The target was a DUF3343 domain-containing protein from Aminiphilus; the name marks a family whose function has not been established, and the chain used here may be only one domain of the full protein.

Target sequence: MPLTSVPWVYALFVTASDGMRLAAELKRRGTACTLCPTPRHLAKSCGLALRFAPEDEAAVRAAASSVAVEARYVREASEERGLAP

The binder was a nanobody, a single antibody domain that reaches its target mainly through three loops, CDR1, CDR2 and CDR3. Residues in both chains are numbered sequentially, not by an antibody scheme.

Starting nanobody: QVQLQESGGGLVQPGGSLRLSCIASGRTGSIEFMGWFRQVPGKERTFVSGILLEDDTPYYVNSVKGRFTISRDRAKNTVYLQMNSLKPEDTAVYYCAASGKGSPKDYWGQGTQVTVSS

Predicted complex (target, then binder):
Amino acid sequence: MPLTSVPWVYALFVTASDGMRLAAELKRRGTACTLCPTPRHLAKSCGLALRFAPEDEAAVRAAASSVAVEARYVREASEERGLAP
Amino acid sequence: QVQLQESGGGLVQPGGSLRLSCIASGRTGSIEFMGWFRQVPGKERTFVSGILLEDDTPYYVNSVKGRFTISRDRAKNTVYLQMNSLKPEDTAVYYCAASGKGSPKDYWGQGTQVTVSS
């Protein structure tokens, strides 16, 4: 079964420091991502999540490994986006 | 152990401004991140803004970008959040948070109430 029309992947973190460190590394690498509040229905975390397109997951995981950040990755479908990036 | 003390909250009208402060004390040498989260009663805390202490790079959620500015005073281990153009939806308890490399948890302050109301 395919996902809905606008799938996202969220990286979730134990600490805010881990989330910010990954975001800084992704900015350095030019990988598109969005800092956002942890979606309410996802598992408890520090209240910070990193949202990105599924096709970028390999790049995000590589960046996380390079800065030694452990994250949980959750794929989530969303129908609330009306416009393409 | 790190202790965080927030100040600067209050009641303001829509369009008003407030400046929050957070002073870190105790074993502050390993802190990598300081920032602000906010919480409406009955809901989870959500990220607002943060700063990485290595290079002072600021980060903001989209809903506050352009209205809020995070900064810090390196000599005083203090982080500020300048909040301009406040809206009723900014009403929340604002918590200062800090964490270090490899820390099992973030440290949190007691919170300071911000109320934006006519």
């Amino acid at each position: 079964m395919p996902l809905t029309s606008v799938p996202w992947v969220y990286a979730l973190f134990v600490t805010a420091s881990d989330g910010m460190r990954l975001a800084a590394e992704l900015k350095r690498r030019g990988t598109a991502c969005t800092l956002c509040p942890t979606p309410r229905h996802l598992a408890k975390s520090c209240g910070l999540a990193l949202r990105f397109a599924p096709e970028d997951e390999a790049a995000v995981r590589a960046a996380a490994s390079s800065v030694a950040v452990e994250a949980r990755y959750v794929r989530e479908a969303s129908e609330e986006r009306g416009l393409a990036p | 152990q790190v202790q965080l003390q927030e100040s600067g909250g209050g009641l303001v009208q829509p369009g008003g401004s407030l400046r929050l402060s957070c002073i870190a004390s105790g074993r502050t040498g390993s802190i990598e991140f300081m920032g602000w989260f906010r919480q409406v009663p009955g809901k989870e805390r959500t990220f607002v803004s943060g700063i990485l202490l290595e290079d002072d790079t600021p980060y903001y959620v989209n809903s506050v970008k352009g209205r809020f500015t995070i900064s810090r005073d390196r000599a005083k281990n203090t982080v500020y959040l300048q909040m301009n153009s406040l809206k009723p939806e900014d009403t929340a308890v604002y918590y200062c948070a800090a964490s270090g490399k490899g820390s099992p948890k973030d440290y949190w302050g007691q919170g300071t109430q911000v109320t934006v109301s006519s």

The site centered on one target helix, which offered small residues (Ala16, Ser17, Ala23, Ala24), the greasy Met20, and two positive charges, Arg21 and Lys27. Beside it lay strand residues Leu35, Cys36, Pro37 and Leu48, and loop residues including Thr15, Lys44, Cys46 and Gly47.

In the starting design, binder residues Phe33, Leu52 and Tyr59 gathered around the target's Met20. Framework residues Phe37 and Phe47 covered Gly47 and Leu48, while Thr46 and Val61 met Pro37. Glu32 paired with Arg21, and Ser99 and Asp106 bonded to the helix backbone. Structures and outcomes alike were computed, not measured: the binding effects are plausible, but they remain predictions.

Each mutant below was built on the incumbent, the best design up to that point.

## Mutant 1: S99G

This change removed the side chain of Ser99, in CDR3, which had hydrogen-bonded to the backbone of the target's Ser17.

Note on S99G: binding was predicted to go up, and this mutant became the incumbent. Gly99 only grazed Ser17, but the binder's Asp106 now bonded to that residue's backbone as well as to Ala16's. Tyr59 lost its contacts with Ala23 and Ala24. The new Asp106 bond may have offset the lost serine bond, though the contacts do not fully explain a gain.

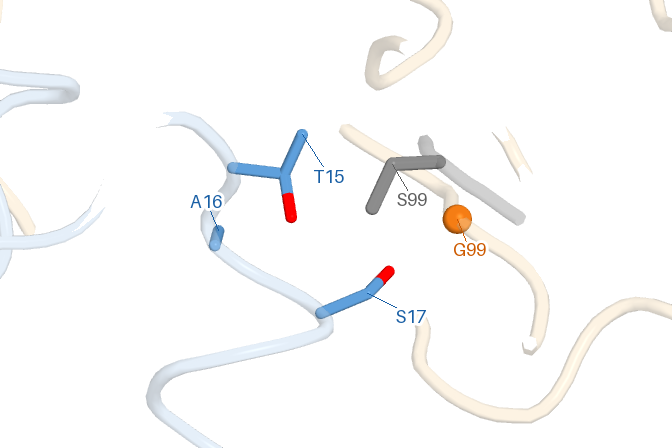
S99G, with the old side chain in gray, the new residue in orange and the target's Thr15, Ala16 and Ser17 in blue. Dashes in these pictures mark polar contacts in a single prediction; the text follows the consensus of the predictions, so the two can differ.

## Mutant 2: G99D

The same CDR3 position was changed again, this time from a glycine that merely brushed Ser17 to a negatively charged aspartate.

Set against the incumbent, G99D was predicted to underperform it by a wide margin, so the incumbent stayed. The modelling could not place this mutant reliably on the target, leaving no new contacts to interpret. A likely reason is that a side chain had been added where the incumbent had none.

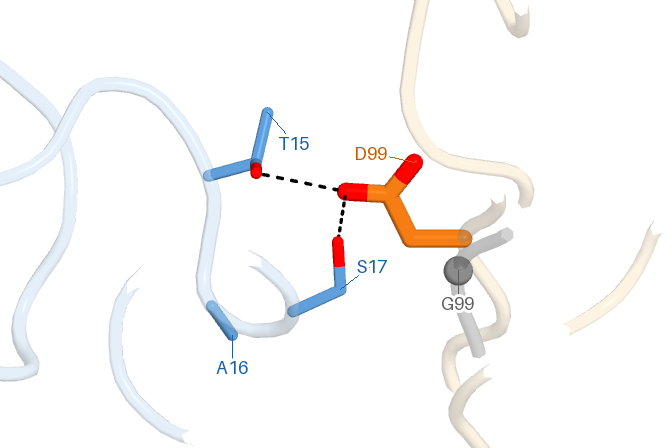
G99D near the target's Thr15, Ala16 and Ser17.

## Mutant 3: G99D with D106G

Here two CDR3 changes came together. Gly99 had little contact to lose. Asp106 had much more: it touched Thr15 and Ala16 and hydrogen-bonded to the backbones of Ala16 and Ser17 and to the Ser17 side chain.

Versus the incumbent, the pair was predicted to bind far worse, and it was set aside. Asp99 took over much of the old aspartate's work, touching Thr15 and bonding to Ala16 and Ser17. Gly106 held nothing steadily, and Phe37 lost Ala16. Moving the acid from 106 to 99 was apparently no substitute, although the surviving bonds leave the size of the drop partly unexplained.

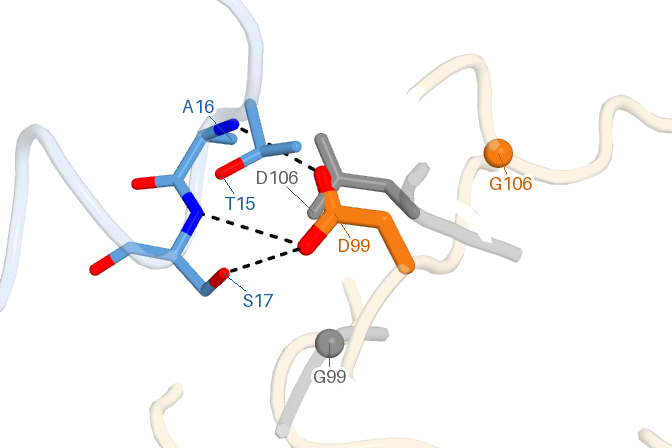
G99D and D106G beside the target's Thr15, Ala16 and Ser17.

## Mutant 4: A98N with D106A

Ala98, in CDR3, had no steady contact with the target. Asp106 still held Thr15, Ala16 and Ser17 as before.

With A98N and D106A applied, binding to the target was presumably reduced, and the incumbent was kept. The binder settled in a different pose. Asn98 still found no steady partner, while Ala106 lay against Gly47 and Leu48 and shared a backbone-to-backbone hydrogen bond with Cys46. Alanine's side chain cannot form hydrogen bonds, which may have contributed, but the pair does not show which change mattered.

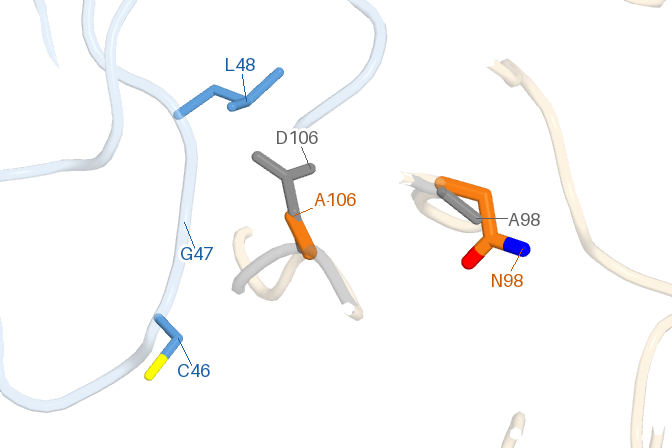
D106A and A98N, with the old binder laid onto the new pose, near the target's Cys46, Gly47 and Leu48.

## Mutant 5: G50D

Gly50, in CDR2, lightly touched the target's Met20. The change put a negative charge there.

Note on G50D: binding was predicted to go down sharply, and the incumbent stood. No dependable placement came out of the modelling. The probable difficulty was a larger, charged side chain arriving next to greasy Met20.

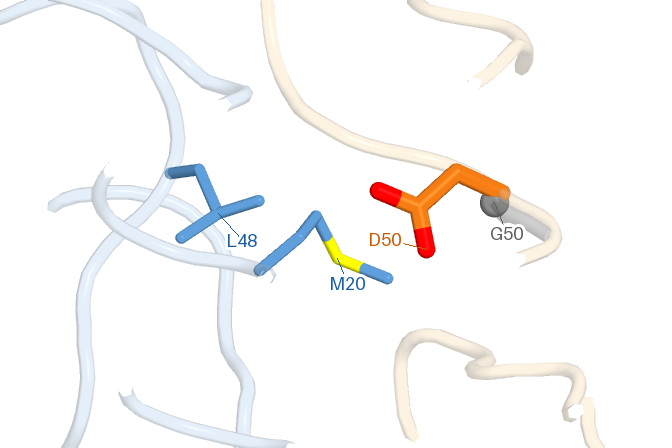
G50D, laid onto the earlier design's pose, near the target's Met20 and Leu48.

## Mutant 6: L52M with D106G

Leu52, in CDR2, rested against Met20 and Ala24. Asp106 kept its contacts with Thr15, Ala16 and Ser17. Both were changed at once.

Set against the incumbent, this mutant was predicted to fall far short, and it was not carried forward. Its position on the target was too uncertain to read contacts from. Methionine is greasy like leucine, whereas glycine removes the acid entirely, so the loss at 106 is the easier one to suspect. The pair cannot prove it.

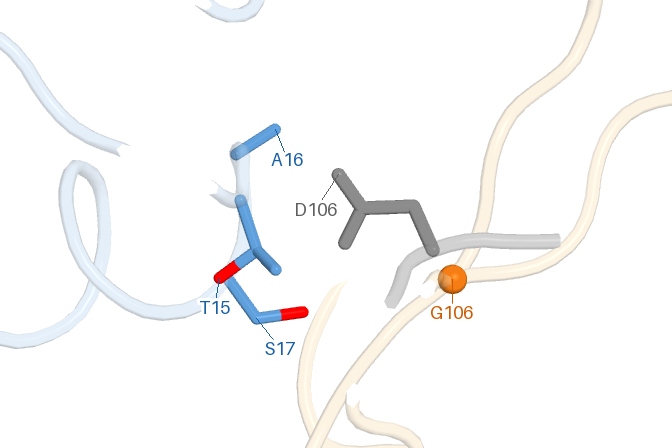
D106G, laid onto the earlier design's pose, near the target's Thr15, Ala16 and Ser17.

## Mutant 7: L52Y with Y59W

Both changes fell in CDR2. Leu52 touched Met20 and Ala24; Tyr59 touched Met20 and Leu35.

Versus the incumbent, the double mutant was predicted to bind better, and it took over as the incumbent. Tyr52 kept Met20 and Ala24 and added Arg21. Trp59 kept Met20 and Leu35 and added Ala23 and Lys27. Elsewhere, Glu32 gained a hydrogen bond to Ser17, and Thr57 met Lys27. Larger aromatic side chains plausibly covered more of the helix, but the credit cannot be divided between them.

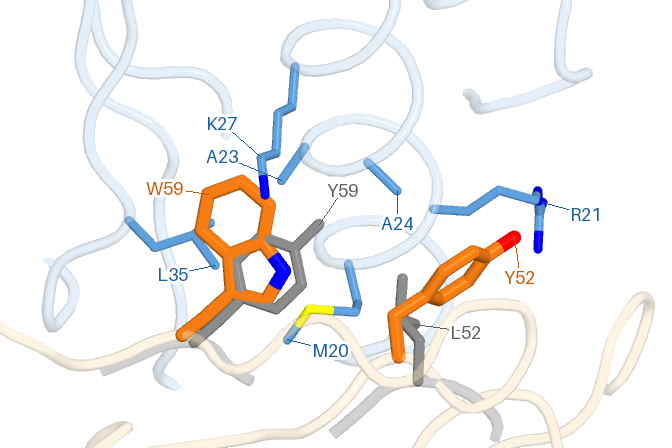
Y59W and L52Y around the target's Met20, Arg21, Ala23, Ala24, Lys27 and Leu35.

## Mutant 8: E32K with S103G

Glu32, in CDR1, made a salt bridge with Arg21 and a hydrogen bond to Ser17. Ser103, in CDR3, just reached Thr15.

With E32K and S103G applied, binding to the target was presumably reduced, so the incumbent held its place. Lys32 kept no steady contact, and Tyr52 lost Arg21. Gly103 grazed Thr15 much as the serine had, and Asp106 gained a bond to the Ser17 side chain. Replacing a negative charge with a positive one near Arg21 would be expected to hurt, though S103G was not tested apart.

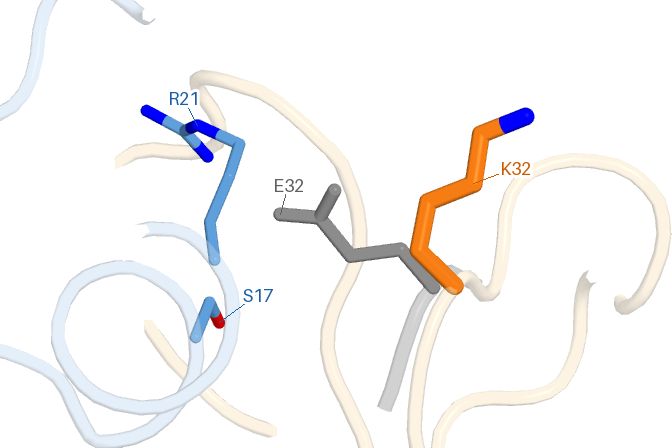
E32K near the target's Ser17 and Arg21.

## Mutant 9: D106R

This single change reversed the charge at 106. The incumbent's Asp106 touched Thr15 and Ala16 and bonded to the backbones of Ala16 and Ser17.

Note on D106R: binding was predicted to go down by a large amount, and the incumbent stayed. The modelled complex was not settled enough to show what Arg106 might touch. Arginine is both much longer and opposite in charge, so it probably could not stand in for the compact acid.

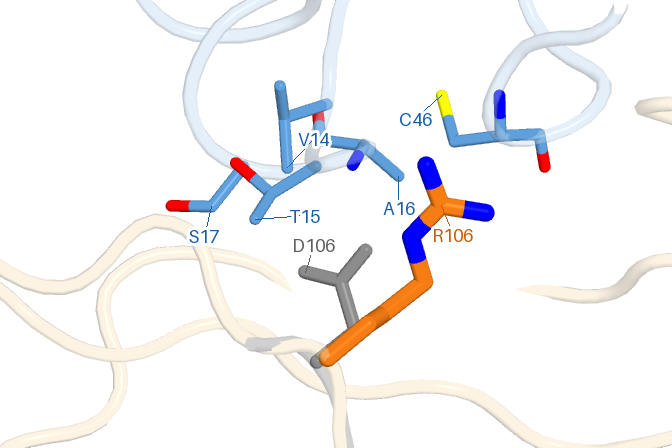
D106R, laid onto the earlier design's pose, near the target's Val14, Thr15, Ala16, Ser17 and Cys46.

## Mutant 10: D106S

The same aspartate, with the same contacts to Thr15, Ala16 and Ser17, was next exchanged for serine, which is small and polar but uncharged.

Set against the incumbent, D106S was predicted to underperform it heavily, and it was dropped. Again no trustworthy placement emerged. Serine can form hydrogen bonds, so polarity alone was seemingly not enough; the acid's charge, its greater length or both may have mattered.

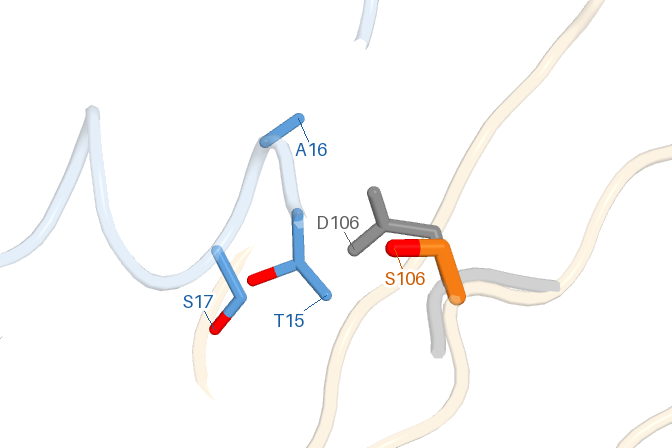
D106S, laid onto the earlier design's pose, near the target's Thr15, Ala16 and Ser17.

## Mutant 11: G100N

Gly100, next to Gly99 in CDR3, made only slight contact with Ser17. The change gave it a polar side chain.

Versus the incumbent, G100N was predicted to bind about equally well, and the incumbent was retained. Asn100 touched Ser17 just as lightly. With so little contact before or after, a neutral result is unsurprising.

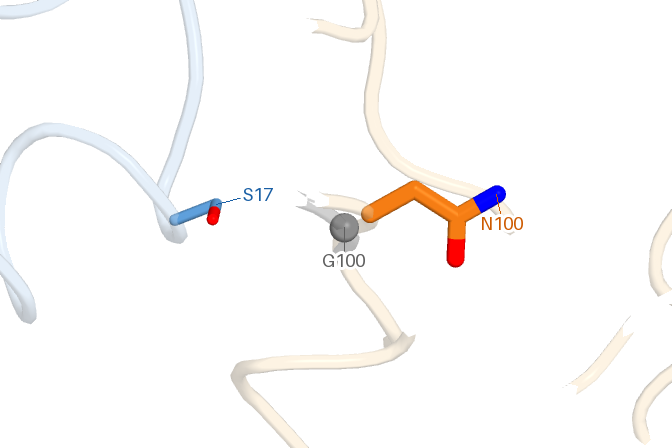
G100N near the target's Ser17.

## Mutant 12: Y52K with D106G

Tyr52, in CDR2, lay against Met20, Arg21 and Ala24, while Asp106 held Thr15, Ala16 and Ser17. One change made position 52 positive; the other stripped the acid from 106.

With Y52K and D106G applied, binding to the target was presumably greatly reduced, and the incumbent remained. The mutant could not be docked convincingly. A lysine near Arg21 brings like charges together, and the acid was missing too; either could have contributed.

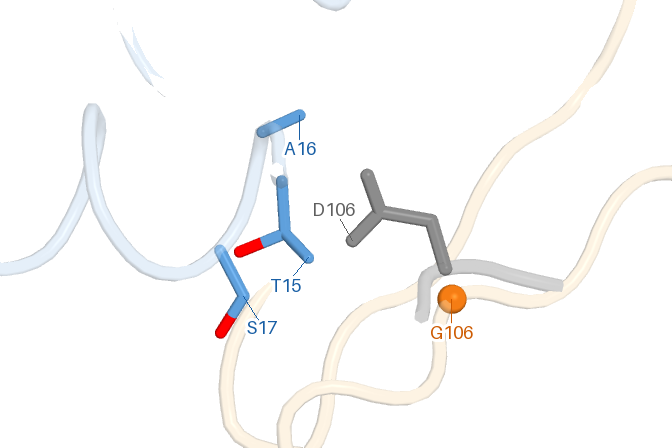
D106G, laid onto the earlier design's pose, near the target's Thr15, Ala16 and Ser17.

## Mutant 13: F33W with W59Y

Phe33, in CDR1, touched Ala16, Ser17 and Met20. Trp59, in CDR2, touched Met20, Ala23, Lys27 and Leu35, and the second change returned it to the starting tyrosine.

Note on F33W with W59Y: binding was predicted to go up, and this mutant became the incumbent. Trp33 kept all three of phenylalanine's contacts and added a hydrogen bond to Ser17. Tyr59 kept all but Lys27. Asp106 also gained a bond to the Ser17 side chain, while Glu32 lost its own, and Tyr52 let go of Met20 and Arg21. Tryptophan's ability to be both greasy and hydrogen-bonding may have helped, but the changes were not separated.

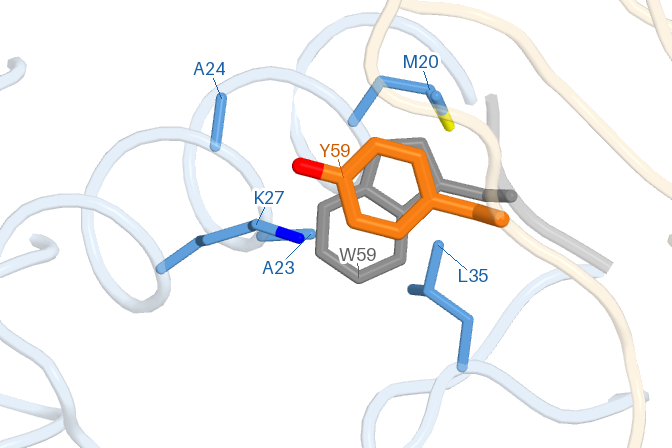
W59Y near the target's Met20, Ala23, Ala24, Lys27 and Leu35.

## Mutant 14: G99F

Gly99 still only skimmed Ser17. This change placed a large, greasy ring there.

Set against the incumbent, G99F was predicted to do far worse, and the incumbent stayed. The mutant found no reliable seat on the target. Phenylalanine carries no charge, so bulk is the more likely obstacle here.

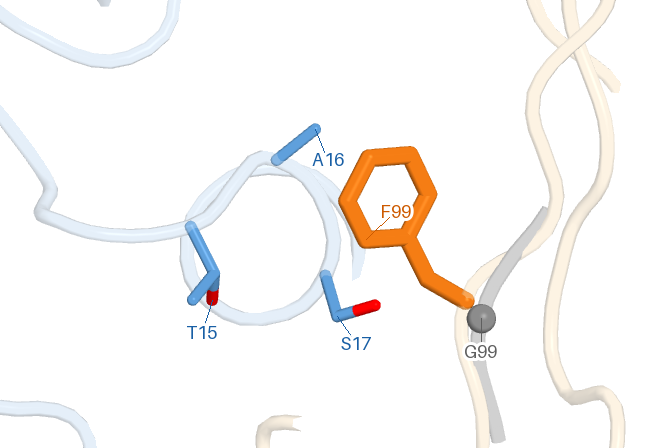
G99F, laid onto the earlier design's pose, near the target's Thr15, Ala16 and Ser17.

## Mutant 15: E32R with W33T

Two neighbors in CDR1 were changed. Glu32 held a salt bridge with Arg21; Trp33 touched Ala16, Ser17 and Met20 and hydrogen-bonded to Ser17.

Versus the incumbent, the pair was predicted to bind far worse, and it was not kept. Arg32 had no steady contact. Thr33 kept the Ser17 bond and touched Met20, but lost Ala16. Phe47 and Tyr59 both lost Met20, and Asp106 lost its bond to the Ser17 side chain, while Tyr52 regained Arg21. A lost salt bridge and a smaller side chain at 33 both fit the drop, and their shares are unknown.

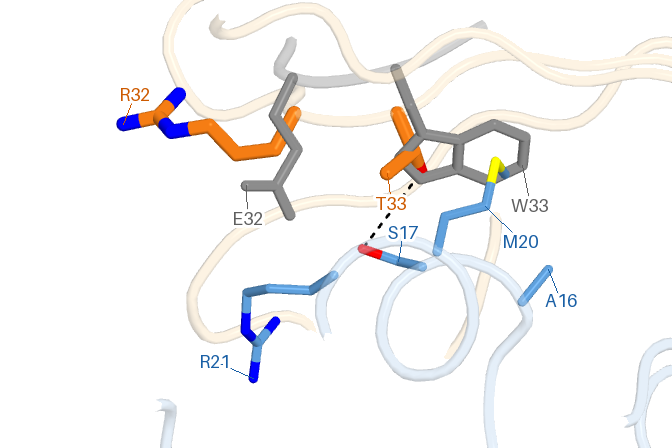
W33T and E32R near the target's Ala16, Ser17, Met20 and Arg21.

## Mutant 16: P104N with D106F

Pro104, in CDR3, slightly touched Thr15. Asp106 held Thr15, Ala16 and Ser17, including the bond to the Ser17 side chain.

With P104N and D106F applied, binding to the target was presumably cut severely, and the incumbent stood. No firm pose was obtained. Phenylalanine's side chain cannot replace an acid's hydrogen bonds, a probable part of the problem, though P104N came along with it.

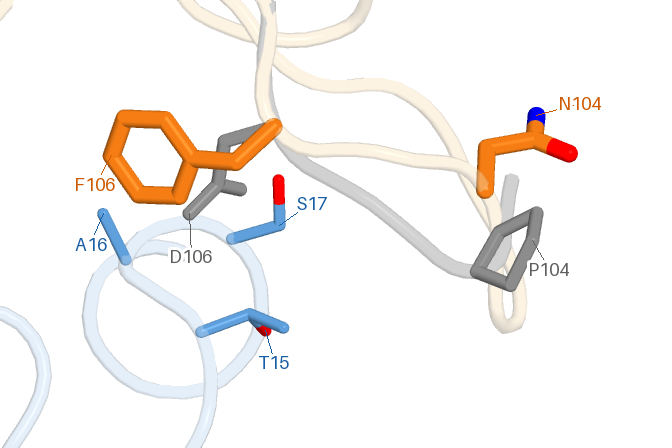
D106F and P104N, laid onto the earlier design's pose, near the target's Thr15, Ala16 and Ser17.

## Mutant 17: T57Q with G99Q

Thr57, in CDR2, rested against Lys27, and Gly99 brushed Ser17. Both became glutamine, which is longer and polar but uncharged.

Note on T57Q with G99Q: binding was predicted to go down strongly, and the incumbent was kept. The modelling gave no placement worth interpreting. The added bulk at 99 is a reasonable suspect, but this pair alone cannot clear T57Q.

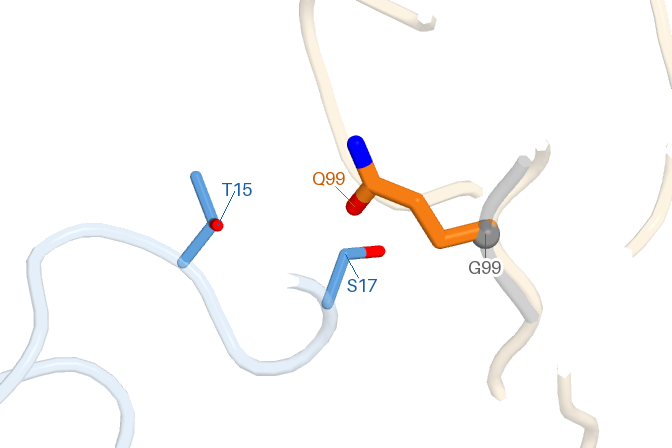
G99Q, laid onto the earlier design's pose, near the target's Thr15 and Ser17.

## Mutant 18: T57A

Position 57 was now changed alone, trimming the threonine that rested against Lys27.

Set against the incumbent, T57A was predicted to match it closely, and the incumbent was retained. Ala57 still touched Lys27, which suggests that threonine's hydroxyl group was not essential.

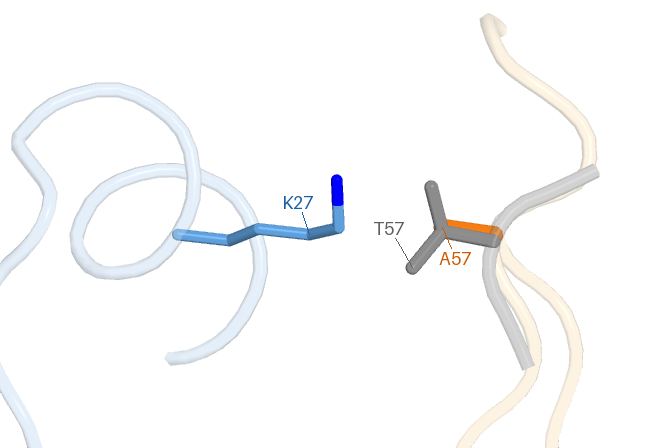
T57A near the target's Lys27.

## Mutant 19: E32Q with G99E

Glu32 held its salt bridge with Arg21, and Gly99 touched Ser17 only faintly. The changes removed the negative charge at 32 and introduced one at 99.

Versus the incumbent, the pair was predicted to bind far worse, and it was rejected. Its pose could not be trusted. Glutamine cannot form glutamate's salt bridge, and glutamate at 99 adds both bulk and charge; the result does not separate the two.

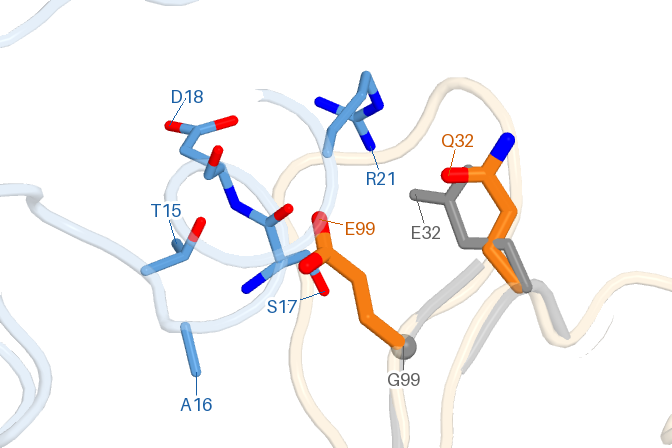
G99E and E32Q, laid onto the earlier design's pose, near the target's Thr15, Ala16, Ser17, Asp18 and Arg21.

## What this target wants from a binder

The best design overall was therefore mutant 13, which differed from the start by F33W, L52Y and S99G. It was predicted to bind far better than the starting nanobody.

Final nanobody: QVQLQESGGGLVQPGGSLRLSCIASGRTGSIEWMGWFRQVPGKERTFVSGIYLEDDTPYYVNSVKGRFTISRDRAKNTVYLQMNSLKPEDTAVYYCAAGGKGSPKDYWGQGTQVTVSS

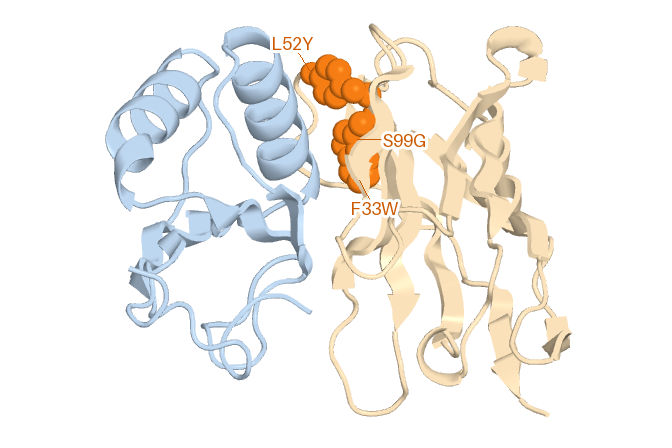
The whole final complex, with the target in pale blue, the binder in pale orange, and the side chains that differ from the start as orange spheres.

The predictions most clearly favored an aspartate at binder position 106, reaching Thr15, Ala16 and Ser17 at the start of the target helix. Arginine and serine each failed there alone, and glycine, alanine and phenylalanine did worse in pairs. Position 99 favored glycine: aspartate and phenylalanine were far worse alone, as were pairs carrying glutamine or glutamate. Gly50 also looked worth keeping, on the evidence of one aspartate mutant.

Around Met20 and the small helix residues, the predictions favored broad aromatic side chains: tryptophan at 33, tyrosine at 52, and tyrosine or tryptophan at 59. Each arrived alongside another change, so their separate worth is uncertain. Glutamate at 32 suited Arg21; lysine, arginine and glutamine there all appeared in weaker pairs. Positions 57 and 100 seemed more forgiving, accepting alanine and asparagine respectively.

The framework contacts, with Phe37 and Phe47 over Gly47 and Leu48 and with Thr46 and Val61 at Pro37, were never varied, so keeping them is simply the cautious choice. What the predictions advise avoiding is bulk at 99, loss of the acid at 106, and positive charge facing Arg21.